Our target was a bacterial thioesterase-like protein.

The target's sequence was: MSLAPYECQVLAAWLDYNGHMNVASYLKVFDVATDHVFAQLGIGPEYVEEAKSSLFAVEQHLVYDRELREGDKVAVRASMLEVTDKKLHIIMTMHNLDGAYQAASCEHLFIHVDMVTRRAVSWGSDVQTRLRSYVEPLVDNALKSRINRAIQVQR

The starting minibinder's sequence was: HYYYYFEVVFRFSPDGRLELTLRFAFDDDDDDELFEFYDKFQDLTDQFLKALSNDSKDLDELEKAAQKLQEKYNKKFYAFLKEEKQ

The predicted pose of the binder on its target:
Amino acid sequence: MSLAPYECQVLAAWLDYNGHMNVASYLKVFDVATDHVFAQLGIGPEYVEEAKSSLFAVEQHLVYDRELREGDKVAVRASMLEVTDKKLHIIMTMHNLDGAYQAASCEHLFIHVDMVTRRAVSWGSDVQTRLRSYVEPLVDNALKSRINRAIQVQR
Amino acid sequence: HYYYYFEVVFRFSPDGRLELTLRFAFDDDDDDELFEFYDKFQDLTDQFLKALSNDSKDLDELEKAAQKLQEKYNKKFYAFLKEEKQ
């Protein structure tokens, strides 16, 4: 299964005083792209209401590659790297379609939580199987070098 | 025993690219207070991002402000964890 990209254009309101997209706006665009991804995966708002379960973004790692300017056409692509019994590992890349370059990347780790018990919870088996159908090997070597390891736990 | 920790880092990587890390970590064996700590994490990261988005300063000043916020947030989380253990 594949994920359709999220597309938008850089708005004037997203710029810093130098006329470049400000650093916080990159994250906001990745957050909107995440909603787009979750909708395609069937774990968006309807899932939250029906399953009483949601996802917390517990890790985000942004790398800023190049500036974006007002009116640039942007596509955010997502790749599912791994689905565990409680977590999703997703890498996203932000592309300037007009300039044909990668503007940024964002590696995400999400944890599945039960809104009633207020604890982390495993996927239902049917849901986990559907999510795993989106896992594909990452072939971009430069992007591979950006992948962080899972959450570090201190003793 | 268990740990929660919070990391907000805004720095240049060794290869010269600007990086932002927002990490909330916890021990998988114990998550009784997961939602409470996650709420605190979200509140602090929202404040951090607002400070960054309103800042018209150069990158050096932004990096120093981010480092100061990172130290403030990490100290709050460690102090909270020590208090909860007692």

Every structure and binding outcome here was predicted by computation, and none was measured.

We began with the starting design as our template and swapped aspartate 27 to alanine. With that swap, affinity for the target was predicted to decrease. Neither side chain held a steady contact with the target from this loop position. Elsewhere, the binder's Phe35 traded the target's Met115 for Val58 and Ile111, and its Leu22 settled against the target's Gln60. Those changes offered no clear explanation for the decline.

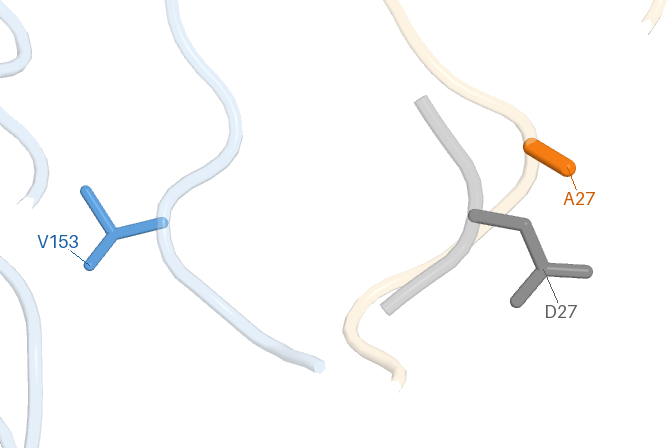
Aspartate 27 to alanine near the target's Val153, with the old side chain in gray, the new one in orange and the target in blue. These views use one predicted model apiece and draw its polar contacts as dashes; the text follows the consensus of the predictions, so the two can differ.

The binder bearing phenylalanine 41 to methionine fell far below the template in predicted binding. Phe41, in the binder's first helix, had only grazed the target's Ala57, and methionine found no lasting partner. The binder shifted on the target, its Phe10 leaving Val23 and its Asp31 losing a salt bridge to Arg119. Perhaps the rigid ring had braced the binder in a way that a flexible chain could not.

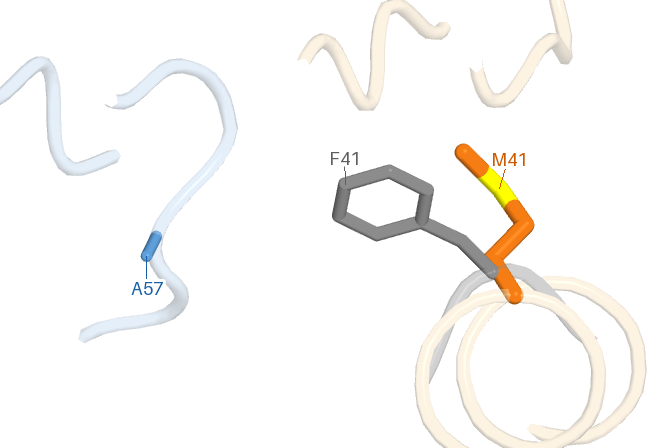
Phenylalanine 41 to methionine, shown with the target's Ala57.

What the aspartate 28 to glutamate candidate did to predicted binding was improve it. Aspartate in this loop had made no steady contact. Glutamate formed salt bridges with the target's Lys86 and Lys87 and rested against Ile111. The charge was the same, so the extra methylene group probably supplied the reach needed to meet the lysines. This candidate became the template.

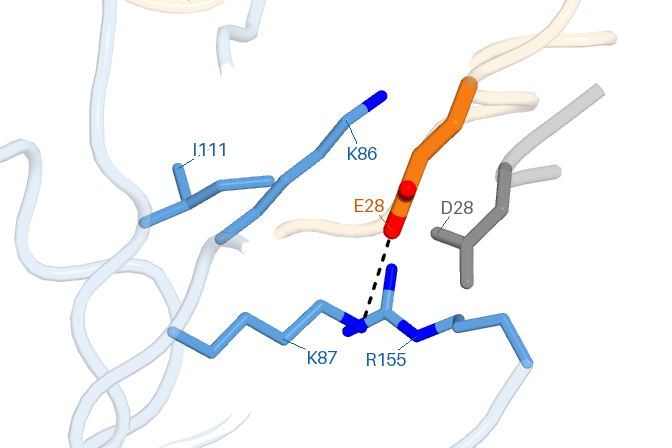
Aspartate 28 to glutamate, with the target's Lys86, Lys87, Ile111 and Arg155.

With leucine 20 to histidine and aspartate 29 to glutamine together, affinity was expected to drop sharply. Leu20 sat in the binder's second strand, its backbone hydrogen-bonded to the target's Leu62, while Asp29 had no stable partner. The candidate could not be placed on the target with confidence. A polar ring may have disturbed the pairing of the strands, but the two swaps were not tested apart, and we kept the template.

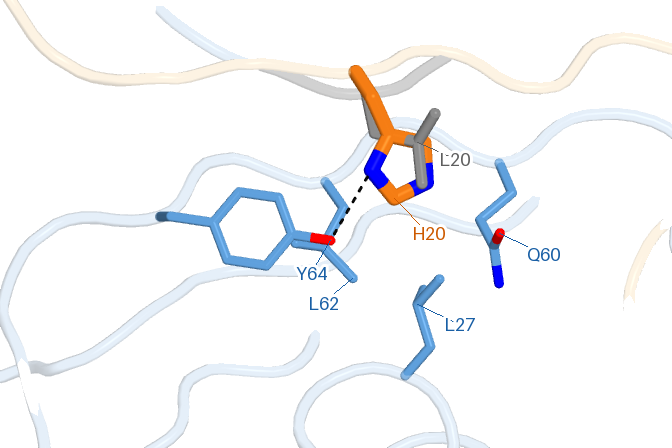
Leucine 20 to histidine, with the target's Leu27, Gln60, Leu62 and Tyr64.

The candidate carrying leucine 22 to lysine and phenylalanine 26 to glutamate also did far worse than the template in the predictions. Lys22 kept the backbone hydrogen bond to the target's Gln60 and added further contact with it. Glu26, however, lost the ring's hold on the target's Ile111 and Ala120, and the binder's Asp31 let go of Arg119 and Ala120. A carboxylate would be a poor match for that nonpolar patch, although the lysine could have shared the blame.

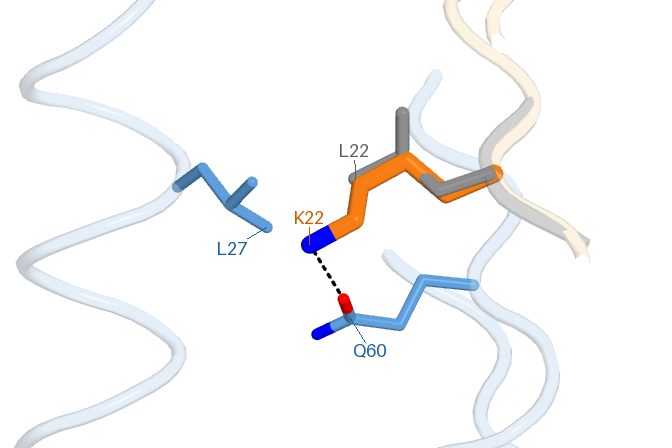
Leucine 22 to lysine, with the target's Leu27 and Gln60.

What aspartate 32 to glutamate and phenylalanine 35 to glutamate did to modelled binding was reduce it greatly. Asp32 had only brushed the target's Arg119, but Phe35, in the first helix, had nestled among Phe56, Val113, Met115 and Arg118. After the swaps, no reliable bound arrangement emerged. Putting a charge into that largely hydrophobic site seemed the likelier cause, though the pair could not prove it.

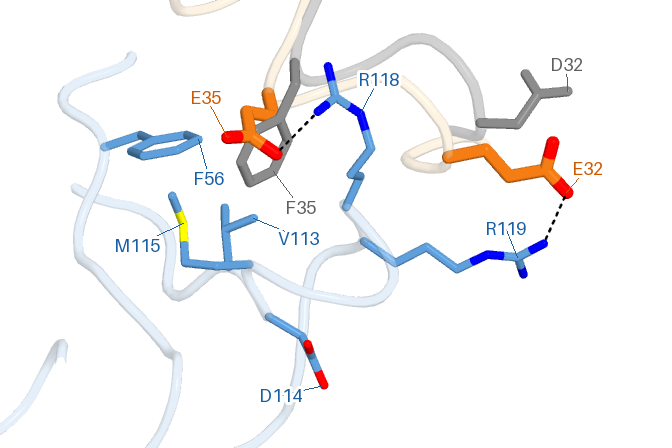
Phenylalanine 35 to glutamate and aspartate 32 to glutamate, with the target's Phe56, Val113, Asp114, Met115, Arg118 and Arg119.

On swapping aspartate 55 to lysine, affinity was predicted to fall steeply. Neither residue engaged the target from this loop. The binder's Lys57 gained a backbone hydrogen bond to the target's Tyr17, while its Phe26 and Leu34 both lost touch with Ala120. The charge reversal may have acted indirectly, but the contacts did not account for so large an effect.

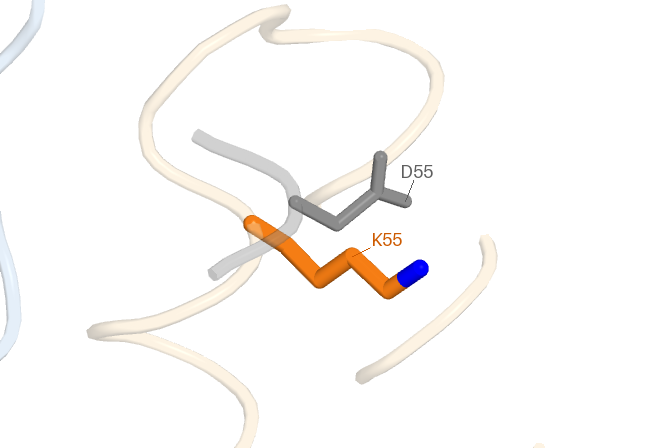
Aspartate 55 to lysine, with no target residue near enough to be drawn.

The binder bearing leucine 22 to glutamine and leucine 52 to valine badly underperformed the template in computed binding. Gln22 preserved the backbone pairing with the target's Gln60 and added another hydrogen bond to it. At the end of the first helix, valine lost the light touch that Leu52 had on the target's Val23. Meanwhile the binder's Phe24 left Val58, Phe26 left Ala120, and Asp31 lost its salt bridge to Arg119. Both polar replacements at position 22 had now bonded to Gln60 in much poorer candidates. That hinted at a preference for leucine, although each had come with a second swap.

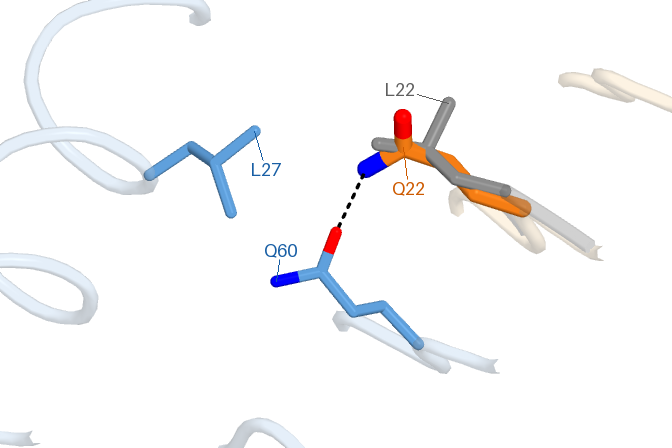
Leucine 22 to glutamine, with the target's Leu27 and Gln60.

The effect of aspartate 32 to proline with glutamate 36 to tyrosine was a large reduction in predicted binding. Old and new residues alike only skimmed the target, around Arg118 and Arg119. The binder gained a backbone hydrogen bond from Asp29 to Arg119 and a contact from Leu34 to Val113, but its Phe24, Phe26 and Asp31 slipped off Val58, Ala120 and Arg119, respectively. Removing two negative charges beside the target's arginines could have been costly, and proline may also have reshaped the loop.

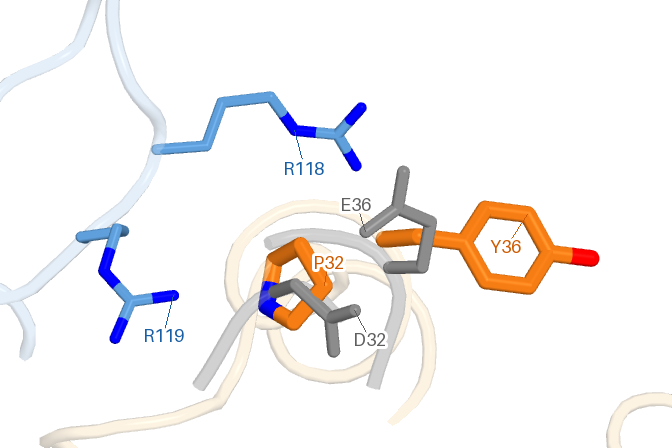
Aspartate 32 to proline and glutamate 36 to tyrosine, with the target's Arg118 and Arg119.

Given phenylalanine 26 to glycine and glutamate 36 to proline, affinity was expected to decrease markedly. Glycine gave up the ring's contacts with the target's Ile111 and Ala120 and merely grazed Arg155. Pro36, like the glutamate before it, hardly met Arg118. The binder moved, its Glu28 lost the salt bridge to Lys87, and its Asp31 came away from Arg119 and Ala120. Either a missing hydrophobic anchor or a proline straining the helix could have been responsible.

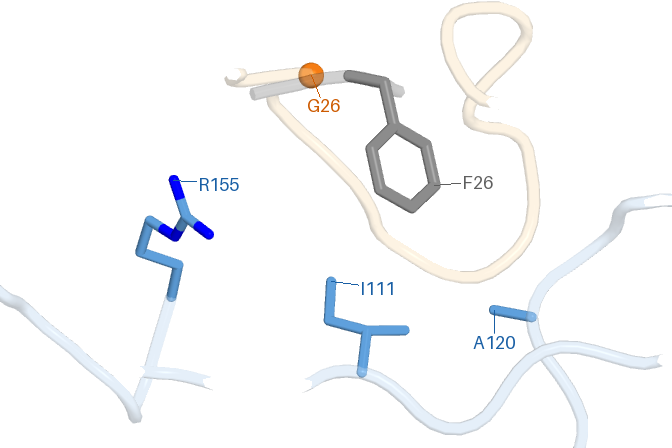
Phenylalanine 26 to glycine, with the target's Ile111, Ala120 and Arg155.

The candidate with phenylalanine 24 to leucine and lysine 57 to leucine outperformed the template in the predictions. Leu24 kept the strand's backbone hydrogen bond to the target's Val58 but gave up the side-chain packing there. Leu57, in a loop, lost lysine's faint contact with the target's Asn18. Elsewhere, the binder's Phe41 now met Val58, Leu34 met Phe56, and the backbone of Leu52 bonded to Asn22, while Phe10, Phe26 and Leu34 shed contacts with Val23, Ala120 and Arg119, respectively. A smaller residue at position 24 may have let the helix settle closer, but neither swap could be credited alone. Both went into the new template.

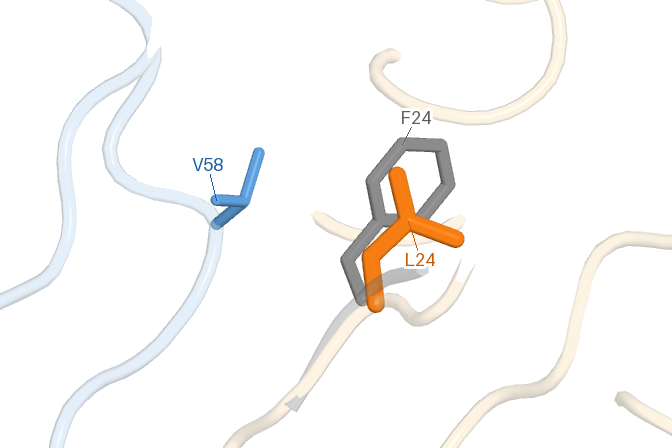
Phenylalanine 24 to leucine, shown with the target's Val58.

What glutamate 71 to aspartate did to predicted binding was essentially nothing. This position in the second helix had no steady target contact with either residue, and the only loss was the packing of the binder's Arg17 against the target's Asp65. Keeping the charge at a site away from the interface apparently mattered little, and the template stood.

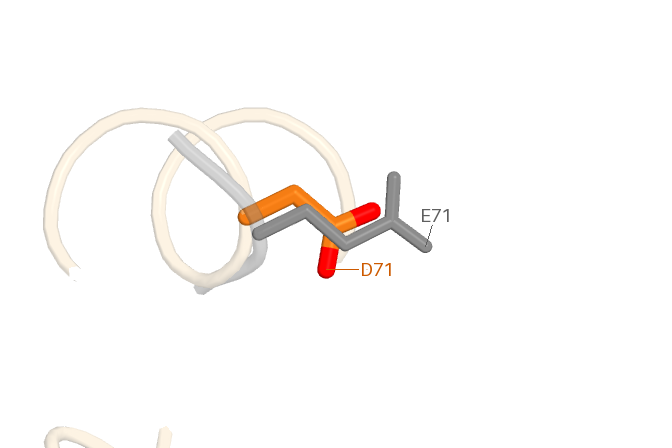
Glutamate 71 to aspartate, with no target residue within drawing range.

With arginine 17 to leucine, affinity was predicted to stay about where it was. At the start of the second strand, Arg17 had lain against the target's Val63 and formed a salt bridge with Asp65, but it also sat near the like-charged Arg146. Leucine retained only the Val63 contact. Losing an attraction and a repulsion together may have evened out, and the template kept its arginine.

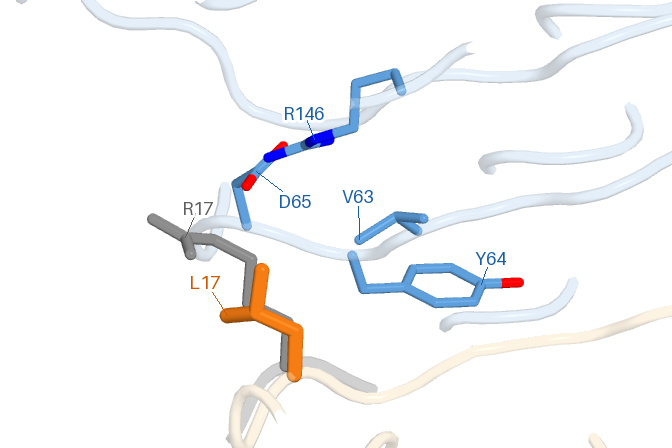
Arginine 17 to leucine, with the target's Val63, Tyr64, Asp65 and Arg146.

The binder bearing leucine 34 to phenylalanine underperformed the template in modelled binding. Leu34, in the first helix, had touched the target's Phe56, and the ring extended that to Val58, Ile111 and Val113. The binder's Phe10 and Tyr38 also gained packing, but its Leu52 lost the hydrogen bond to Asn22 and its Arg17 eased off Asp65. The added bulk may have unsettled the wider fit, so touching more of the target was no guarantee of improvement.

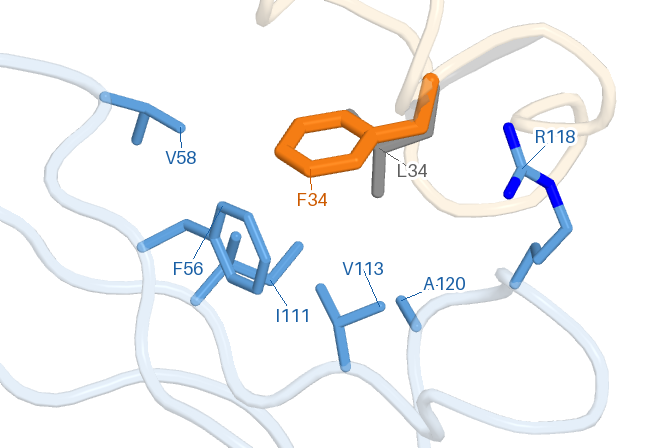
Leucine 34 to phenylalanine, with the target's Phe56, Val58, Ile111, Val113, Arg118 and Ala120.

What serine 53 to alanine with glutamine 67 to lysine did to predicted binding was reduce it. Ser53, at the end of the first helix, had lightly touched the target's Asn22, Ala24 and Lys28, and alanine made a backbone hydrogen bond to Asn22. However, the binder's Leu52 lost its own bond to Asn22 and its contact with Ala24, and Asp32 lost its salt bridge to Arg119. Position 67, in the second helix, stayed clear of the target with either residue. The new bond may simply have displaced the old one, though we could not tell which swap caused the decline.

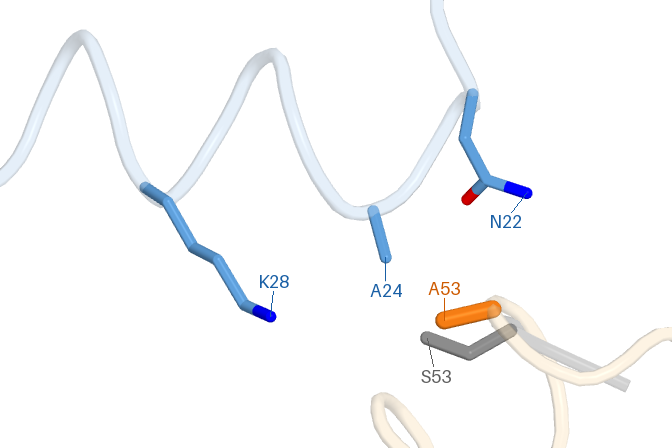
Serine 53 to alanine, with the target's Asn22, Ala24 and Lys28.

The best design therefore carried aspartate 28 to glutamate, phenylalanine 24 to leucine and lysine 57 to leucine. Its interface was modelled with confidence, and it was predicted to bind far better than the starting design.

Its sequence was: HYYYYFEVVFRFSPDGRLELTLRLAFDEDDDDELFEFYDKFQDLTDQFLKALSNDSLDLDELEKAAQKLQEKYNKKFYAFLKEEKQ

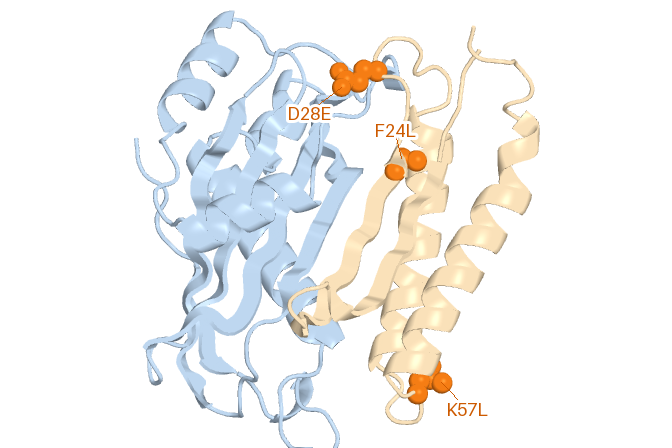
The whole final complex, with the target in pale blue, the binder in pale orange and the side chains that differ from the start as orange spheres.

So what did this target want? The predictions favored a binder strand whose leucines at 18, 20, 22 and 24 paired through the backbone with the target's Tyr64, Leu62, Gln60 and Val58. Around it they favored hydrophobic side chains: Phe26 against the target's Val58 and Ile111, Phe35 among Phe56, Val113, Met115 and Arg118, Leu34 and Tyr38 on Phe56, and Phe41 on Val58. The binder's Leu49 and Leu52 covered the target helix bearing Val23, Ala24 and Leu27.

They also favored acidic residues facing the target's positive charges, most clearly a glutamate at 28 long enough to reach Lys87, with Asp31, Asp32 and Glu36 beside Arg118 and Arg119. Positions 17 and 71 tolerated the swaps tried. The predictions went against extra bulk at 34, methionine at 41, and the replacements for the loop aspartates at 27 and 55, even though those two held no steady target contact. On the less certain evidence of paired swaps, they also discouraged polar residues at 20 and 22, loss of the rings at 26 and 35, and proline at 32 or 36.